Tuning a minibinder against a CopG family protein

The target was a ribbon-helix-helix protein of the CopG family from Hymenobacter, possibly just one domain of it: MIQTMERFYLYLMKKEKTERTGKKQVGLEVTVEEKELAEKVAKERGLGFSALVRLLIKDEARRLGIL

The starting design was a helical minibinder of 94 residues: SEKEFKRVIMEELSKVLIAVQADKGVKDEESLDRVFSKYLREMHSIALKIIEKIVEKEGKNLSEKEKKNLVDKKMDRYDDAAIPLREFLLEDLQ

Folding the sequences together gives this model.
């Protein structure tokens, strides 16, 4: 718990440099139904849409053993 | 300021961390995911209001569109911090 907070704090301090250079914009084409579903899922997760996509990519990579 | 924004990240996500750790419903990865999402959802609206105030204070010379873009970018950075917090909590279950 305290150790987790310290690890999290250290992560944030190191990330400062990476955030200035780290993201590229990509386009997606989805159906109207898919867009509505994605918005609902993003709301349920408490994330913006882009962050949701990044989270889901990481989750799938972990499940596949790529991470 | 950047310092003020980083404080928001630490303070608001610390509240999520504490709430999840205190929640007796957390027993496995599935329940952790549900409980984490619950508290993150609740904190997301609070973080948004604070970030909107920061952008209003710092962006007096910006258009409304420019302010919205800054809010969106800061919210995305907040979300980026929330993702590794979930990972840290998952590791603690194991």
């Amino acid at each position: 718990m305290i150790q987790t907070m310290e690890r999290f704090y250290l992560y944030l301090m190191k990330k400062e440099k990476t955030e200035r250079t780290g993201k590229k914009q990509v386009g997606l084409e989805v159906t109207v139904e898919e867009k509505e579903l994605a918005e609902k899922v993003a709301k349920e997760r408490g994330l913006g849409f882009s962050a949701l996509v990044r989270l889901l990519i990481k989750d799938e990579a972990r499940r596949l053993g790529i991470l | 300021s950047e310092k003020e924004f980083k404080r928001v990240i630490m303070e608001e996500l610390s509240k999520v961390l504490i709430a999840v750790q205190a929640d007796k419903g957390v027993k496995d990865e599935e329940s952790l995911d549900r409980v984490f999402s619950k508290y993150l959802r609740e904190m997301h609206s609070i973080a948004l209001k604070i970030i909107e105030k920061i952008v209003e204070k710092e962006g007096k010379n910006l258009s409304e569109k420019e302010k919205k873009n800054l809010v969106d970018k800061k919210m995305d950075r907040y979300d980026d911090a929330a993702i590794p917090l979930r990972e840290f909590l998952l590791e603690d279950l194991q």

The site combined a hydrophobic helical face, including the target's Met5, Phe8, Tyr11 and Leu12, with a loop running from Gly46 to Gly48 and a following helix that presented Ala51, Arg54, Leu55, Lys58, Asp59 and Arg62. The binder's first helix lay against the hydrophobic face, its second met the loop, and its third spanned both target helices.

All structures and binding effects described here were computed, not measured. Each mutant was built from and compared with the best design so far, called the parent. Substitutions always refer to the binder.

The first mutant combined His44Arg with Glu87Asp, and its predicted binding was stronger. In the binder's second helix, His44 had rested on the target's Gly46, while the longer arginine also reached Leu47. In the third helix, Glu87 had formed a salt bridge with target Arg62 but sat near the like charge of Asp59; the shorter aspartate paired with target Lys58 instead. Either change could have helped, and both were carried into the new parent.

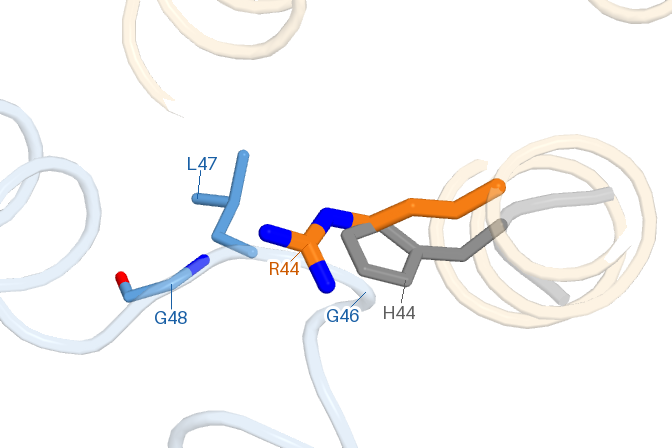
His44Arg beside target Gly46, Leu47 and Gly48, with the old side chain in gray, the new one in orange and target residues in blue. Each close-up shows one of several predicted models, with close polar atoms joined by dashes; the discussion ignores those that don't recur across predictions.

Asp87Glu, a reversion, left predicted binding about the same. The glutamate gave up the target's Lys58 and returned to Arg62, again close to Asp59. Either acid apparently served here, which pointed to Arg44 as the main source of the earlier gain. The parent kept Asp87.

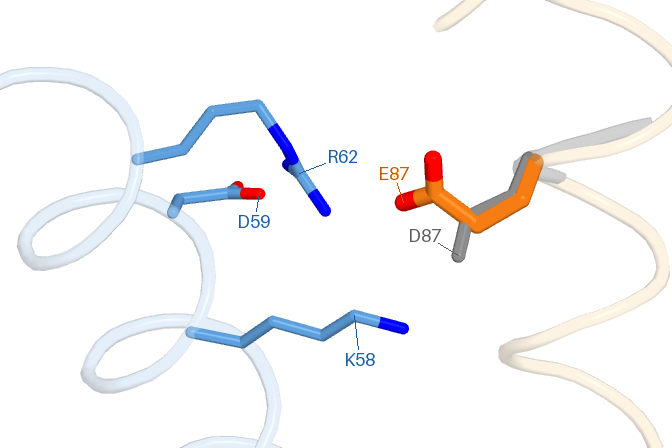
Asp87Glu with target Lys58, Asp59 and Arg62.

Leu17Glu together with Arg86Glu was strongly disfavored by the calculation, and the binder could no longer be placed with confidence. In the parent, Leu17 of the first helix lay against target Thr4 and Met5, and Arg86 of the third formed a salt bridge with target Asp59. Putting a charge on a hydrophobic patch and turning an attraction into a repulsion could each be costly, but their effects could not be separated.

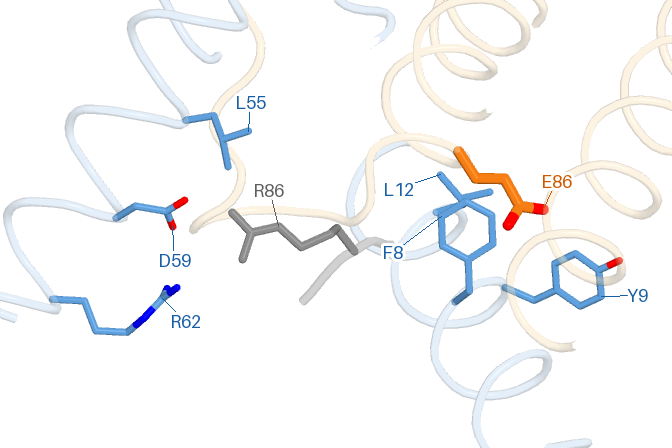
Arg86Glu laid onto the parent's pose, with target residues including Leu55, Asp59 and Arg62.

Ser14Thr scored level with the parent. The serine, in the first helix, had made a hydrogen bond to the target's Tyr9, whereas threonine only grazed Met5. That hydrogen bond was probably worth little, as is common when water can take a partner's place. Serine stayed.

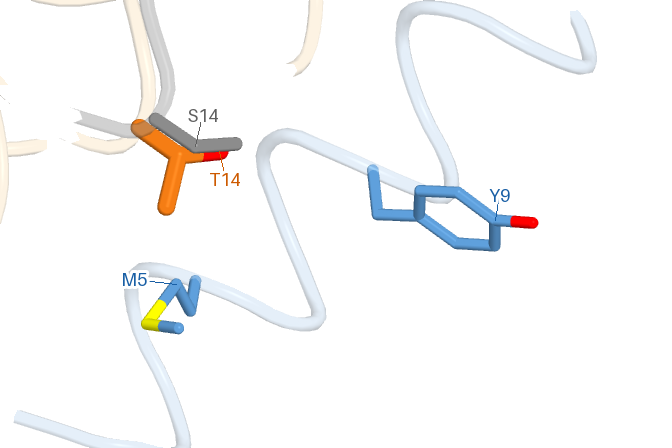
Ser14Thr near target Met5 and Tyr9.

Asp79Leu was predicted to diminish binding. From the third helix, the aspartate had nestled against target Leu47 and Ala51 while accepting a hydrogen bond from the backbone of Gly48. Leucine kept the packing but has no side-chain oxygen to accept such a bond. Some new contacts formed nearby, yet the loop seemed to need a polar partner more than extra hydrophobic surface.

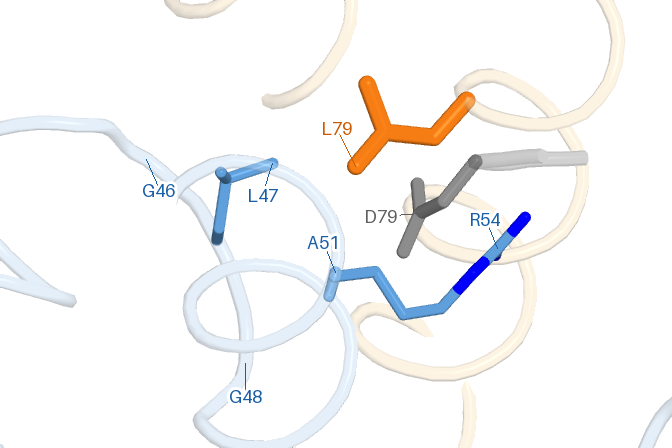
Asp79Leu with the target's Gly46 to Gly48 loop, Ala51 and Arg54.

With Ile18Arg, the calculation showed no real change, and the parent was retained. Isoleucine in the first helix had leaned on target Met5, which the arginine hardly reached. Tolerance of so different a side chain suggested a position at the rim of the interface, where a charge can point into water.

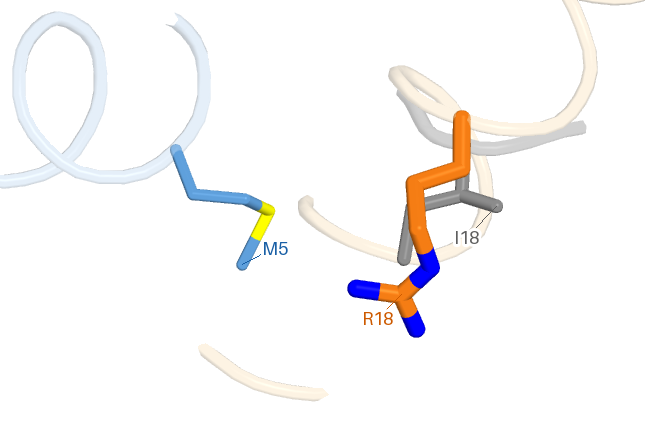
Ile18Arg next to target Met5.

Predicted binding was weaker for Arg41Tyr. This arginine in the second helix had held the target's Glu44 through a salt bridge and a hydrogen bond to its backbone. Tyrosine lost both and settled against target Lys43. A neutral ring on the neighboring residue was probably a poor exchange for a well-matched charge pair.

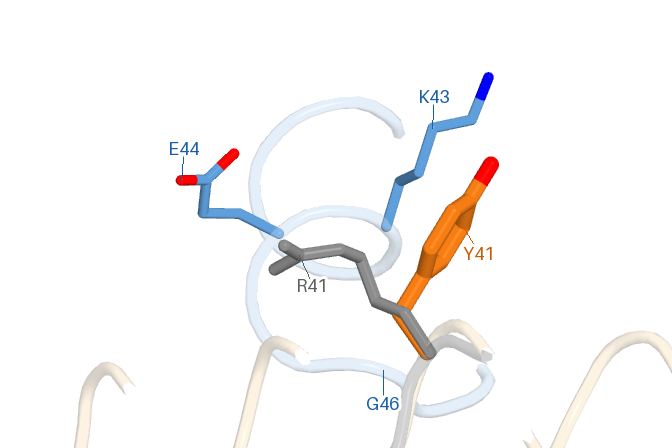
Arg41Tyr with target Lys43, Glu44 and Gly46.

Ile18Gln neither boosted nor diminished predicted binding, so it was not kept. Glutamine lay against the target's Met5 much as isoleucine had. With hydrophobic, charged and neutral polar side chains all scoring alike, position 18 appeared to contribute little.

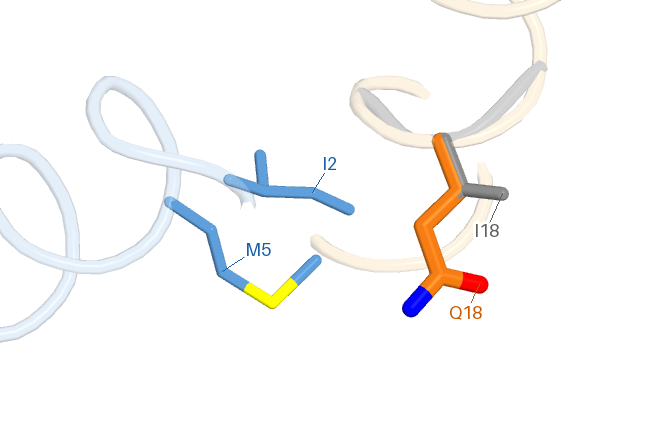
Ile18Gln near target Ile2 and Met5.

Leu17Phe was predicted to destabilize the complex. Where leucine had fitted against target Thr4 and Met5, the ring moved over to target Phe8, and the binder's Leu13 shifted from Phe8 to the target's Leu12. The larger side chain seemed to displace its neighbor and disturb the fit of the first helix, despite being hydrophobic itself.

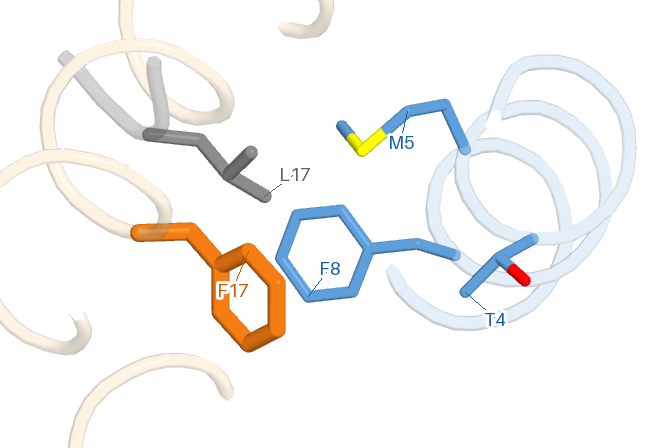
Leu17Phe with target Thr4, Met5 and Phe8.

Asp80Asn scored below the parent. The aspartate, in the third helix, had formed salt bridges with the target's Lys23 and Arg54. Asparagine still touched Arg54 and hydrogen-bonded to it, but those salt bridges were gone, as was the one from binder Asp76 to Arg54. Since the two side chains are nearly the same shape, the missing negative charge was the likely cause.

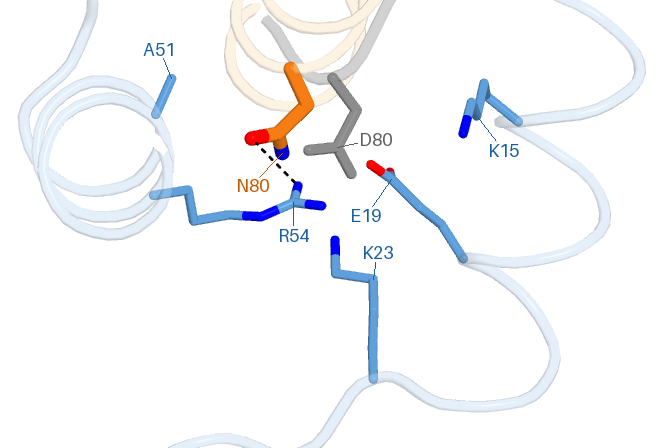
Asp80Asn with target residues including Lys23, Ala51 and Arg54.

Pairing Leu85Ala with Arg86Asn in the third helix also weakened predicted binding. Alanine still touched target Phe8, though with much less side chain to offer than leucine. Asparagine found no lasting partner, giving up the salt bridge to target Asp59. It also removed a positive charge from near the target's Arg45 and Arg62, but any relief was apparently outweighed. Which substitution cost more remained open.

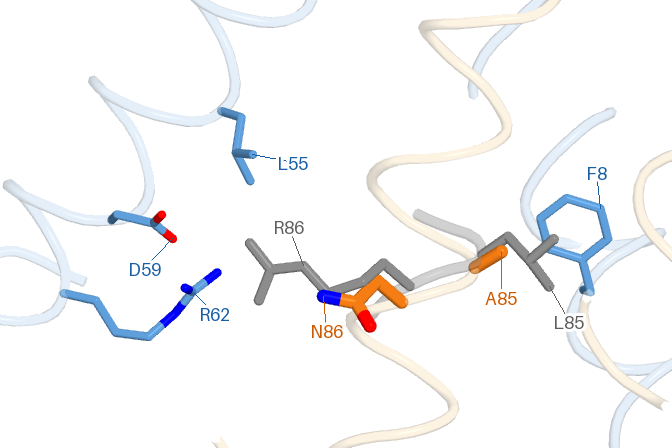
Leu85Ala and Arg86Asn with target Phe8, Leu55, Asp59 and Arg62.

Arg44Tyr was predicted to diminish binding sharply. Tyrosine covered the same target residues as arginine, Gly46 and Leu47, so the local contacts did not explain the size of the drop. Farther away, the binder's Leu13 lost target Phe8 and its Lys6 lost target Glu16, suggesting a shifted fit. A flexible, positively charged side chain may suit this loop better than a ring, whether tyrosine or the original histidine.

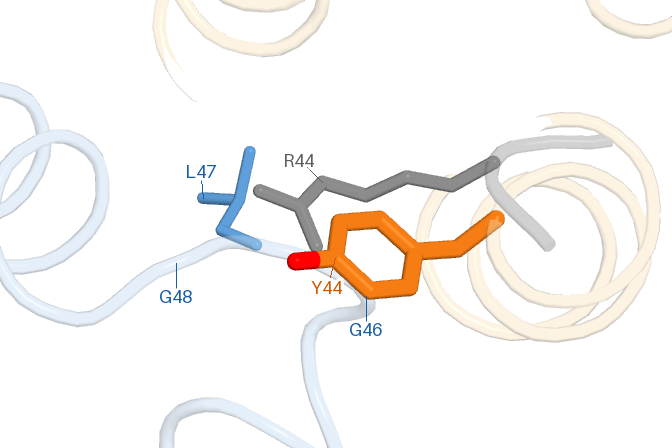
Arg44Tyr beside target Gly46, Leu47 and Gly48.

Asp79Lys scored far below the parent and yielded no reliable model of the complex. Like leucine, lysine cannot accept the hydrogen bond from the backbone of target Gly48. It would also bring a long, positively charged side chain near the target's Arg54, which may be why it fared worse than leucine.

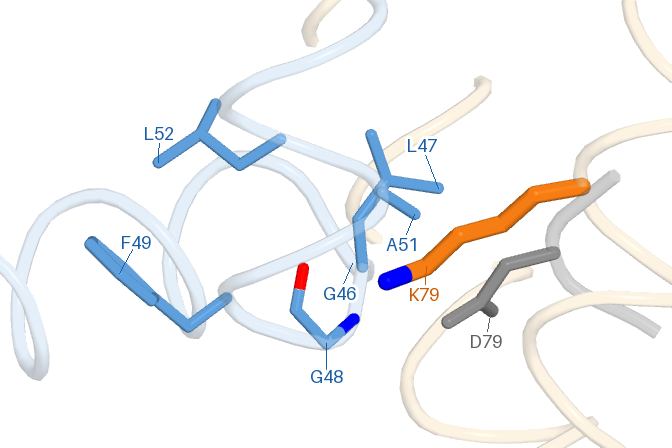
Asp79Lys laid onto the parent's pose, with target residues including Leu47, Gly48 and Ala51.

Phe88Met was predicted to stabilize the complex and became the new parent. Near the end of the third helix, methionine touched the same target residues as phenylalanine: Arg7, Phe8 and Tyr11. The only new neighbors elsewhere were like charges, with binder Glu29 and Asp87 approaching target Asp59, so the contacts offered no clear reason for the gain. Perhaps the flexible chain settled among the target's aromatic rings more easily than another rigid ring could.

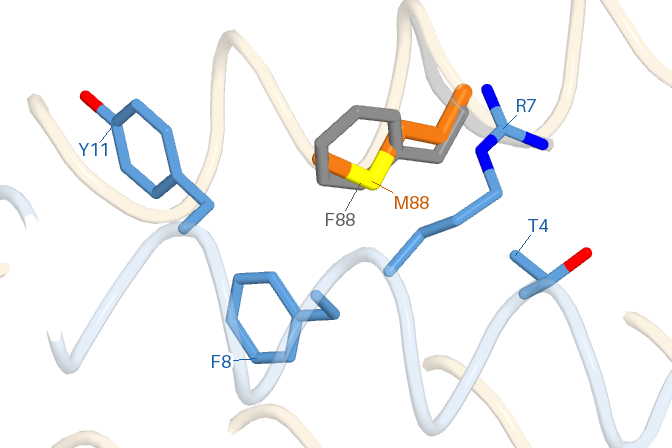
Phe88Met with target Thr4, Arg7, Phe8 and Tyr11.

The calculation disfavored Leu17Ile. Isoleucine kept the contacts with target Thr4 and Met5 and even added Phe8, so touching more of the target did not help. It branches closer to the backbone than leucine and is somewhat less suited to a helix. Taken with the phenylalanine result, this suggested that leucine's particular shape mattered.

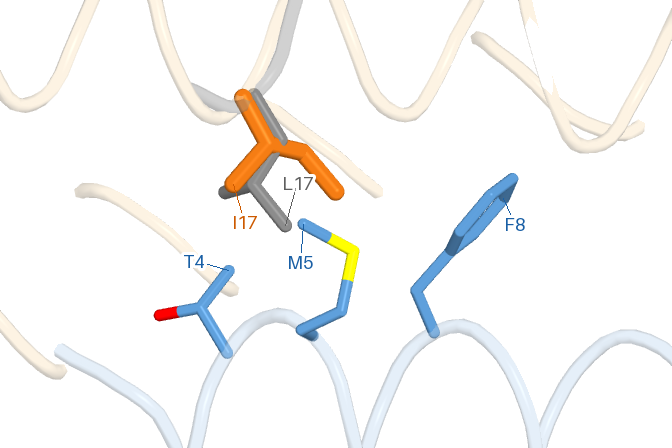
Leu17Ile with target Thr4, Met5 and Phe8.

For Asp76Gly combined with Met88Gln, predicted binding was much weaker. Glycine gave up the salt bridges from Asp76 to target Lys23 and Arg54, and may have loosened the third helix too. Glutamine stayed against target Arg7 and Phe8 and hydrogen-bonded to the Phe8 backbone, but lost Tyr11 and placed a polar group on an aromatic patch. Both were plausible liabilities, and neither was tested alone.

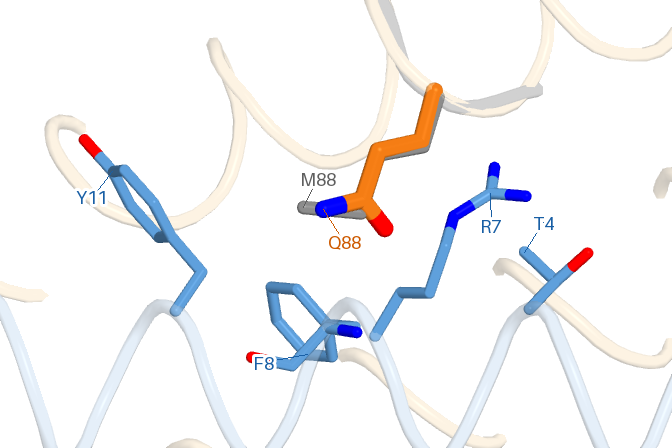
Met88Gln with target Thr4, Arg7, Phe8 and Tyr11.

Pro84Lys was predicted to boost binding and was kept. Both residues lay against the target's Tyr11. Proline lacks the backbone hydrogen that a helix normally uses, so replacing it may have relaxed the third helix, while lysine's long carbon chain could still cover the ring. Elsewhere, binder Lys6 left target Glu16 to rest on Leu12 and Met13, hydrogen-bonding to the Leu12 backbone.

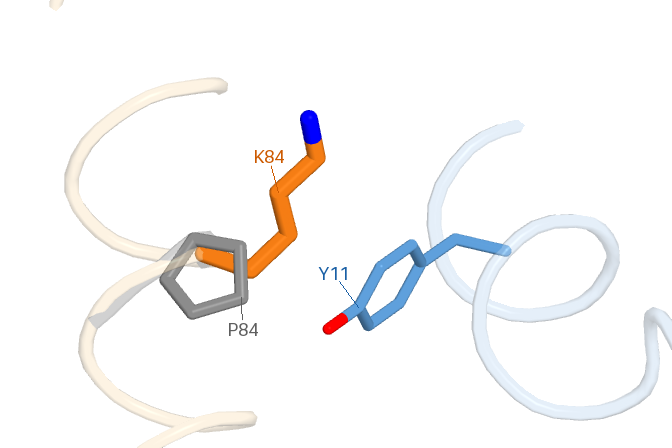
Pro84Lys next to target Tyr11.

The best design overall carried His44Arg, Pro84Lys, Glu87Asp and Phe88Met. Its interface was modelled with confidence, and its predicted binding was far stronger than that of the starting design.

Its sequence was: SEKEFKRVIMEELSKVLIAVQADKGVKDEESLDRVFSKYLREMRSIALKIIEKIVEKEGKNLSEKEKKNLVDKKMDRYDDAAIKLRDMLLEDLQ

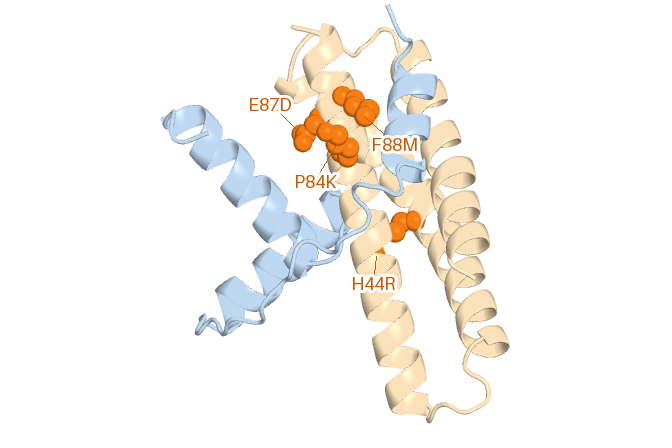
The final complex, with the target in pale blue, the binder in pale orange and side chains that differ from the start shown as orange spheres.

Against this target, the predictions favor well-fitted hydrophobic side chains on the helical face around Met5, Phe8 and Tyr11. In the binder, that meant leucine rather than phenylalanine or isoleucine at 17, and methionine rather than phenylalanine at 88, supported by Met10, Leu13 and Leu85. Lysine was preferred to the helix-straining proline at 84, while Ile83 covered the target's Leu47, Ala51 and Leu55.

Around the loop and the basic patch, they favor specific polar partners: binder Asp79 for the backbone of target Gly48, Asp80 for Lys23 and Arg54, and Arg41 for Glu44. Binder Arg44 lay along target Gly46 and Leu47, hydrogen-bonding to the Gly46 backbone in the final model. The binder's Asp76 and Arg86 also made salt bridges that look worth keeping, although they were changed only alongside other substitutions. Binder positions 14, 18 and 87 tolerated the alternatives tried.

The calculations argue against tyrosine at binder positions 41 and 44, leucine and especially lysine at 79, and removing the charge at 80. On this surface, matching shape and charge appeared to count for more than adding bulk.